Designing a minibinder against a peptidyl-prolyl cis-trans isomerase

The target is a peptidyl-prolyl cis-trans isomerase from Mesangiospermae.

Target sequence: MGKDSKAKDSGAKGKGKQAAGGSEDGASKGKGKGGKGDGLGTCTYVKARHILCEKQSKINEAYKKLQEGWLDSGDKVPPAEFAKVAAAYSECPSGKKGGDLGWFPRGKMAGPFQEVAFNTPVGVTSAPFKSTHGYHIILSEGRKN

Starting binder sequence: SRQEEFQEALFLYTQHLDKLKRERGTREEYEDFLRFMRKIRRKAREYGISLELRRKIQRLIEEIERVIRQ

All structures and changes in binding described here are computational predictions, and none has been checked by experiment.

Candidate 1. When it comes to p.Glu29Gln with p.Phe36His, both in the binder's second helix, predicted binding stays about where it was. Glu29 forms a salt bridge with target Lys97, which the neutral glutamine only grazes. Phe36 rests on target Leu52, Cys92 and Pro93, whereas histidine keeps Pro93 and hydrogen-bonds to the backbone of target Glu91. The binder shifts, and its Glu5 backbone gains a hydrogen bond to target His133. New polar contacts may offset the losses. The starting design remains the parent, the best design so far, on which the next candidate is built.

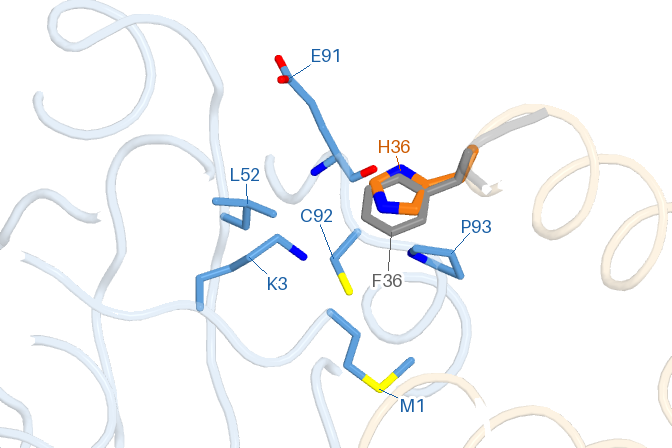
The p.Phe36His site, with the old side chain in gray, the new one in orange, and target residues including Leu52, Glu91, Cys92 and Pro93 in blue. Here and below, any dashes link polar atoms that lie close in one sampled model; the text goes by what most predictions agree on, which may be fewer bonds.

Candidate 2. Judged against the parent, the p.Leu12Lys variant has a looser predicted hold on the target. Leu12, in the first helix, sits against a hydrophobic cluster of target Leu101, Phe104 and Phe113. Lysine touches target Leu101 and Met109 but leaves the aromatic rings, and binder Gln15 loses its hydrogen bond to the target Leu101 backbone. A charged tip probably suits this oily patch poorly, and Leu12 stays.

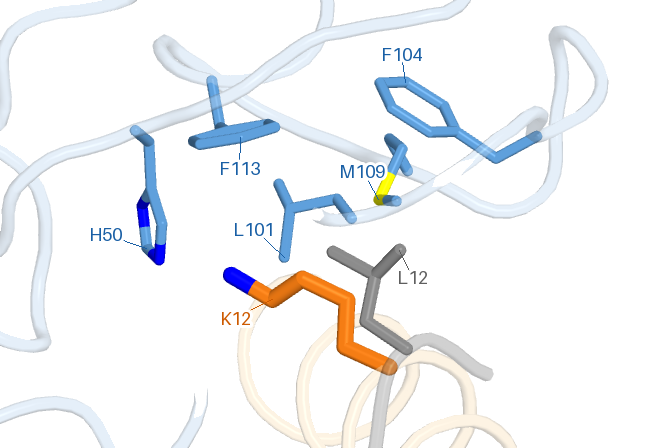
The p.Leu12Lys site with target His50, Leu101, Phe104, Met109 and Phe113.

Candidate 3. The second-helix pair p.Glu28Arg and p.Tyr47Met is likely a setback for computed binding. Binder position 28 skims target Lys96 before and after, and methionine lies against target Thr132 as tyrosine does. Binder Lys43 even gains a hydrogen bond to the target His133 backbone, so the contacts do not explain the decline. Arginine near a lysine may be unfavorable, but neither mutation is tested alone, and neither is kept.

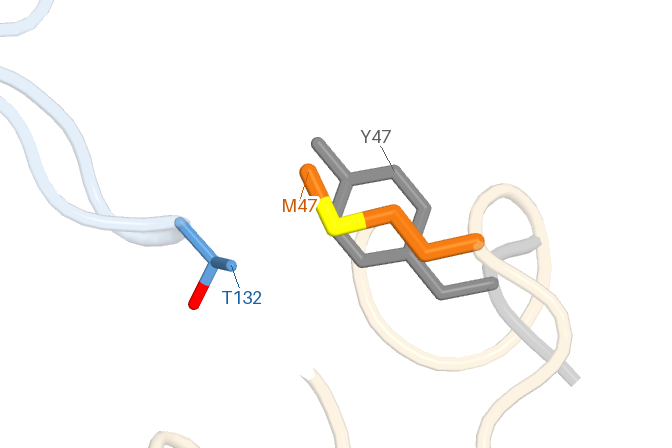
The p.Tyr47Met site beside target Thr132.

Candidate 4. For p.Glu5Arg, the prediction is much worse binding. In the parent, this first-helix glutamate lies against target Pro112 and Thr132 and hydrogen-bonds to that threonine's side chain and backbone. With arginine, the binder cannot be placed reliably, so its contacts are unknown. Swapping a hydrogen-bond acceptor for a longer, positive donor plausibly disrupts a polar anchor. Glu5 stays.

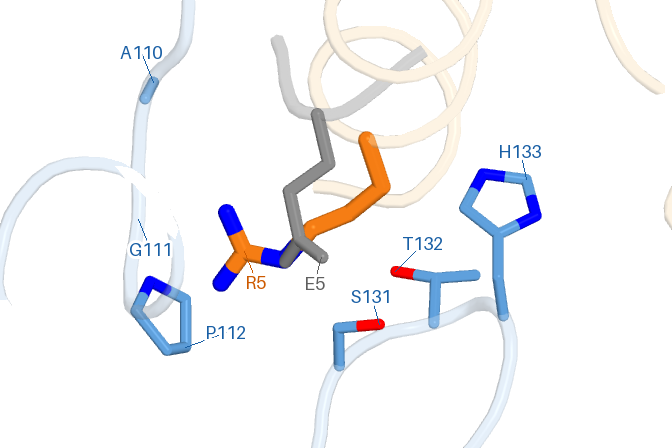
The p.Glu5Arg site with target Pro112, Ser131, Thr132 and His133.

Candidate 5. With p.Glu8Gly and p.Glu23Arg in the first helix, the binder is expected to bind more loosely than the parent. Glu8 brushes the target loop from Gly107 to Gly111, and glycine brushes less of it. Glu23 forms a salt bridge with target Lys97, whereas arginine puts like charges together. The binder shifts, losing the salt bridge from its Lys19 to target Asp100 and the bond from its Gln15 to target Leu101. Charge repulsion and glycine's weak helix propensity could both contribute, and the pair is dropped.

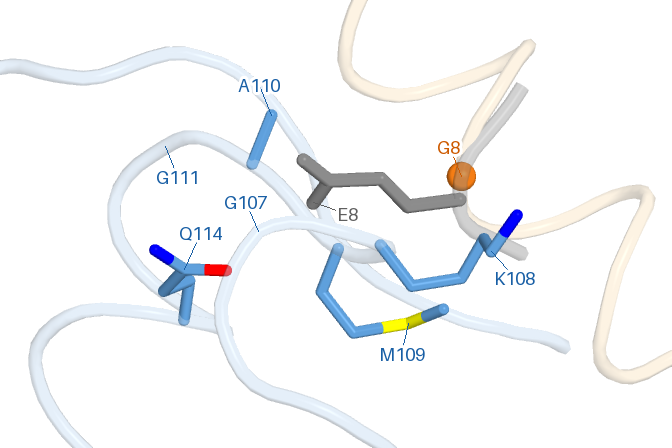
The p.Glu8Gly site with target Gly107 through Gly111 and Gln114.

Candidate 6. As for p.Glu8Val, predicted binding gets worse. Glutamate's light touch on the target loop gives way to no consistent contact. Valine is short and branches near the backbone, so it may strain the helix while reaching nothing useful. The parent is unchanged.

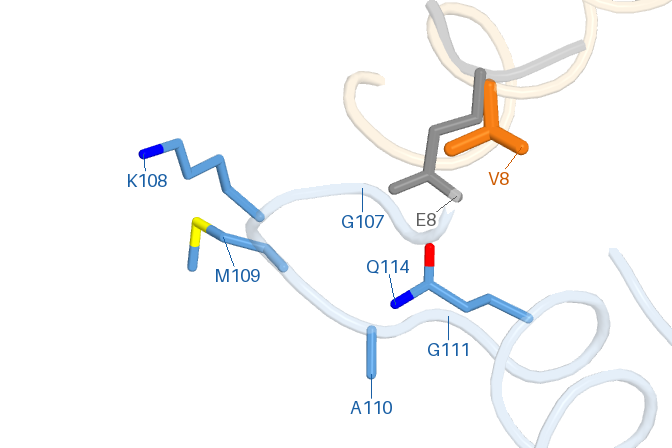
The p.Glu8Val site with target Gly107 through Gly111 and Gln114.

Candidate 7. Compared with the parent, p.Phe33Tyr gives a far looser modelled grip. Either ring rests on target Pro93 from the second helix, but contacts change along the first. Binder Phe11 leaves target Phe104, and binder Gln15 loses its hydrogen bonds to the backbone of target Leu101 and Trp103. Accommodating the added hydroxyl may disturb the binder's seating more than new contacts at its Glu5 and Glu8 can repay. The mutation is discarded.

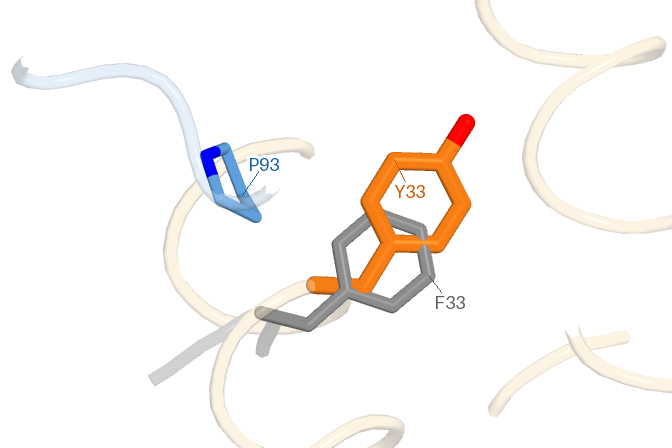
The p.Phe33Tyr site beside target Pro93.

Candidate 8. Combining p.Glu5Asp and p.Phe11Tyr in the first helix is likely a large setback for predicted affinity. The shorter aspartate preserves the hydrogen bonds to target Thr132 but no longer meets target Pro112. Phe11 covers target Phe104 and Pro105, while tyrosine keeps only the proline. Binder Gln15 again loses its bonds to the target backbone. Either mutation could be responsible, and neither is carried forward.

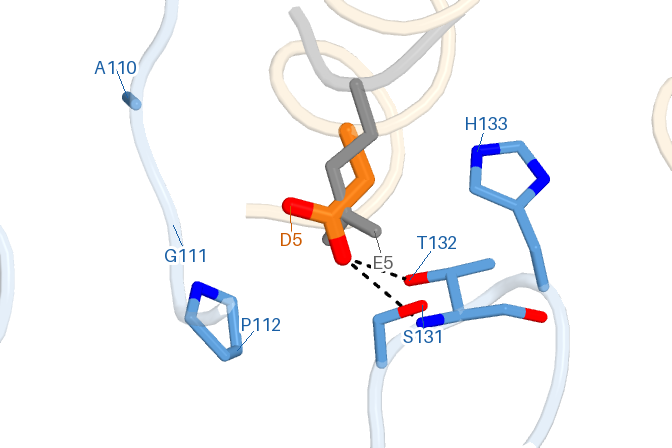
The p.Glu5Asp site with target Pro112, Ser131, Thr132 and His133.

Candidate 9. On p.Leu12Val, the computed verdict is far worse. Leucine reaches target Leu101, Phe104 and Phe113, but the valine variant yields no trustworthy arrangement of the complex. Together with the lysine result, this suggests that the position needs reach and shape as well as hydrophobicity. Leu12 is retained.

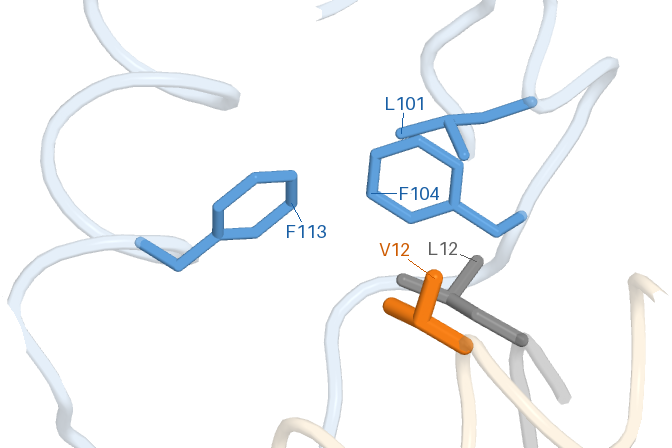
The p.Leu12Val site with target Leu101, Phe104 and Phe113.

Candidate 10. A binder carrying p.Arg2Lys and p.Glu23Tyr is predicted to hold much more loosely than the parent. Near the start of the first helix, lysine preserves arginine's contact with target Thr132. Tyrosine gives up the salt bridge to target Lys97 and finds no stable partner, while binder Gln15 loses its bond to target Leu101. The missing charge pair is a plausible cause, though it is not isolated. Both mutations are dropped.

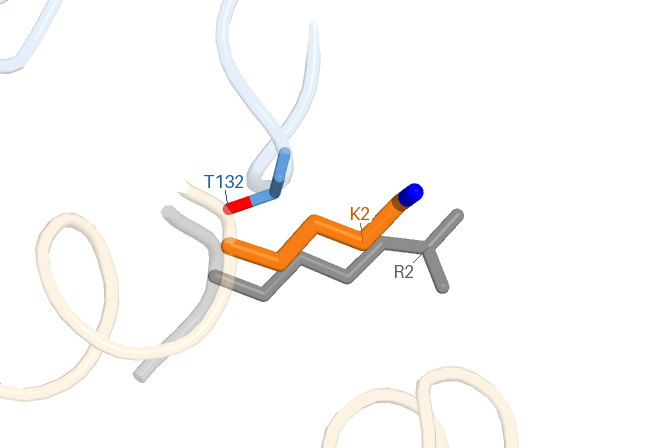
The p.Arg2Lys site beside target Thr132.

Candidate 11. When it comes to p.Glu4Arg, modelled binding gets much worse. Both side chains lean on target Met109 from the first helix, but the bond between binder Gln15 and target Leu101 disappears. The local contacts offer little explanation, although a positive charge may be unwelcome near target Lys108. The parent stands.

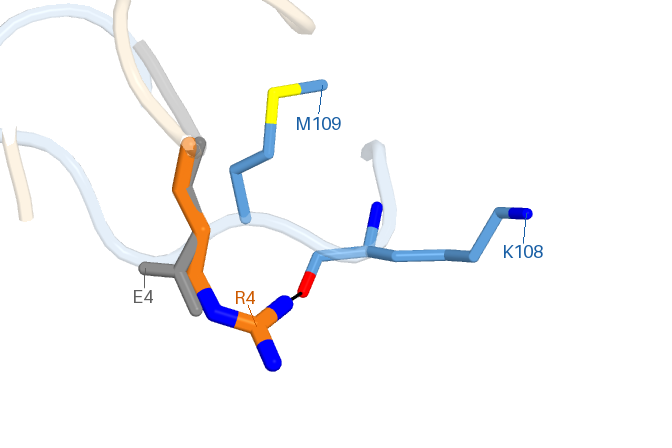
The p.Glu4Arg site with target Lys108 and Met109.

Candidate 12. Set against the parent, the variant with p.Glu4Met and p.Phe6His has a far weaker predicted hold. Methionine still meets target Met109, and histidine, also in the first helix, meets target Thr132 and His133 as phenylalanine does. These unchanged partners do not account for the loss. A smaller, more polar ring might fit less well, but the two effects cannot be separated. Neither mutation is kept.

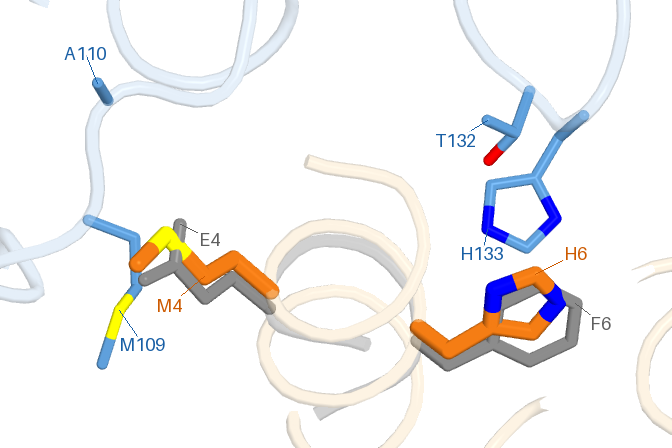
The p.Phe6His and p.Glu4Met sites with target Met109, Ala110, Thr132 and His133.

Candidate 13. The mutation p.Lys19Arg is likely a large improvement in computed binding. Lys19, in the first helix, lies along target Lys97 and forms a salt bridge with target Asp100. Arginine does the same, while also pressing against that aspartate and hydrogen-bonding to its backbone. The binder's Glu5 backbone gains a bond to target His133 as well. Since the charge is unchanged, the benefit probably comes from the broad guanidinium group and its extra hydrogen-bond donors. This candidate becomes the parent.

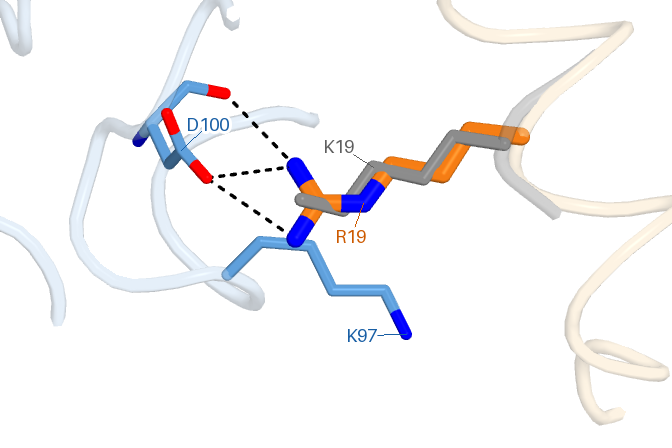
The p.Lys19Arg site with target Lys97 and Asp100.

Candidate 14. For p.Arg2Phe with p.Phe33Leu, the prediction is better binding. Each position keeps its target partner, Thr132 and Pro93 respectively. Elsewhere, binder Tyr13 now meets target Cys92, binder Ile40 meets target His133, and binder Lys43 hydrogen-bonds to the target Thr132 backbone. Binder Arg19 loses its added packing and backbone bond at target Asp100, and binder Asp32 its packing against target Lys96. The helices may settle more favorably overall, though neither mutation can be credited alone. Both join Arg19 in the new parent.

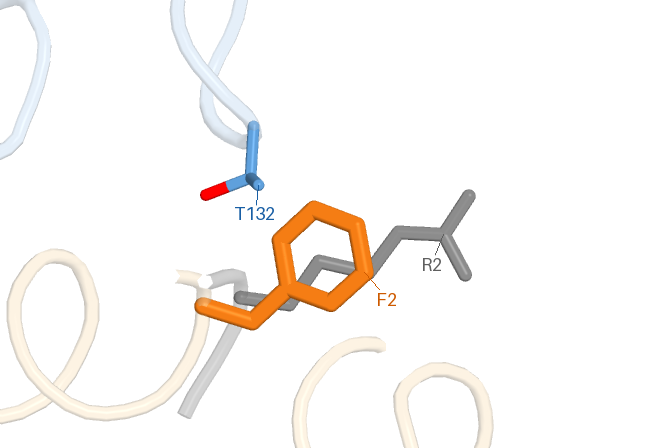
The p.Arg2Phe site beside target Thr132.

Candidate 15. With p.Glu8Leu and p.Tyr13Met in the first helix, the binder is expected to bind more tightly than the parent. Where Glu8 only grazes the surface, leucine settles against target Phe104 and Phe113, although binder Leu12 gives up the latter. Methionine keeps tyrosine's contact with target Cys92 and adds Pro93. Binder Glu5 also gains a hydrogen bond to the target Phe113 backbone. Fuller coverage of nonpolar surface is a reasonable explanation for the joint gain, and both mutations pass into the parent.

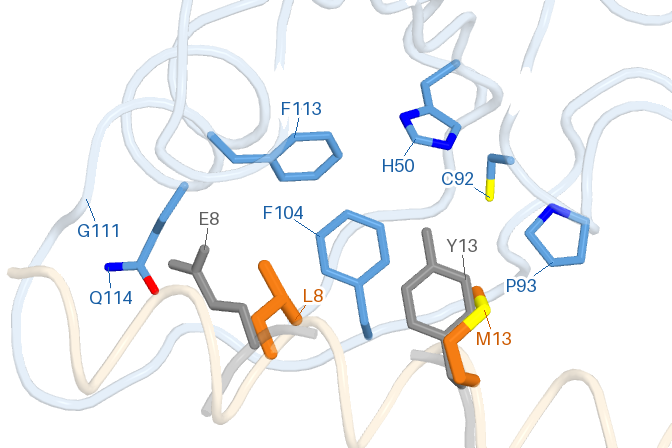
The p.Tyr13Met and p.Glu8Leu sites with target residues including Cys92, Pro93, Phe104 and Phe113.

Candidate 16. As for p.Glu4Tyr, predicted binding stays roughly level. Tyrosine lies against target Met109 just as glutamate does. A negative charge therefore seems dispensable here, which fits the idea that arginine's positive charge causes the trouble in candidate 11, although the parents differ. The mutation is not adopted.

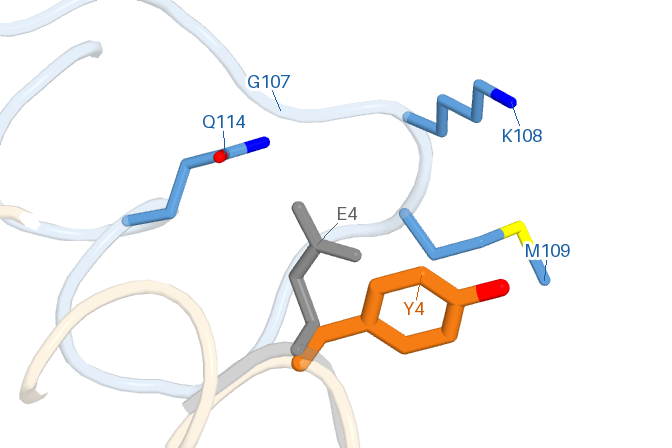
The p.Glu4Tyr site with target Gly107, Lys108, Met109 and Gln114.

The best design overall is candidate 15, which carries p.Arg2Phe, p.Glu8Leu, p.Tyr13Met, p.Lys19Arg and p.Phe33Leu. It is predicted to bind far better than the starting design, and its interface is modelled with confidence.

Final binder sequence: SFQEEFQLALFLMTQHLDRLKRERGTREEYEDLLRFMRKIRRKAREYGISLELRRKIQRLIEEIERVIRQ

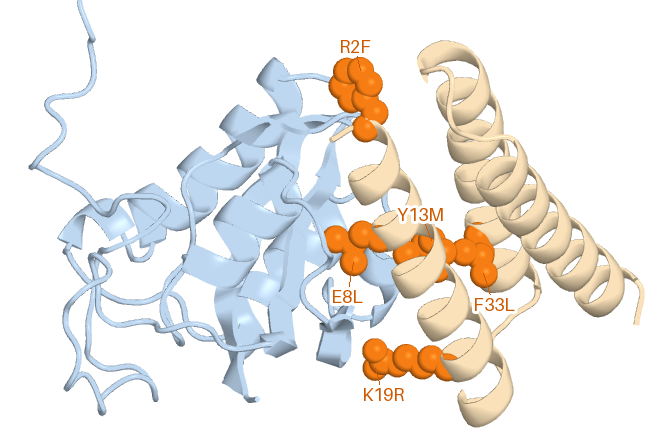
The whole final complex, with the target in pale blue, the binder in pale orange, and side chains that differ from the start as orange spheres.

Against this target, the predictions favor a nonpolar center with well-fitted side chains. Binder Leu8, Phe11 and Leu12 cover target Leu101, Phe104, Pro105 and Phe113, while binder Met13, Leu33 and Phe36 gather around target Pro93. Binder Phe2 and Phe6 lie against target Thr132. The evidence for leucine at position 12 is direct, whereas most of the other preferences rest on paired mutations.

Around that center, the predictions favor specific polar partners: glutamate at binder position 5 for target Thr132, arginine at 19 for target Asp100, and probably an acid at 23 for target Lys97. The hydrogen bonds from binder Gln15 to the target backbone also appear worth preserving, since their loss accompanies many predicted declines, though Gln15 itself is never mutated.

On the binder, the predictions argue against arginine at positions 4 and 5, lysine at 12, valine at 8 or 12, and tyrosine at 33. They favor nonpolar side chains long enough to reach the target's hydrophobic patches, with the surrounding polar anchors left in place.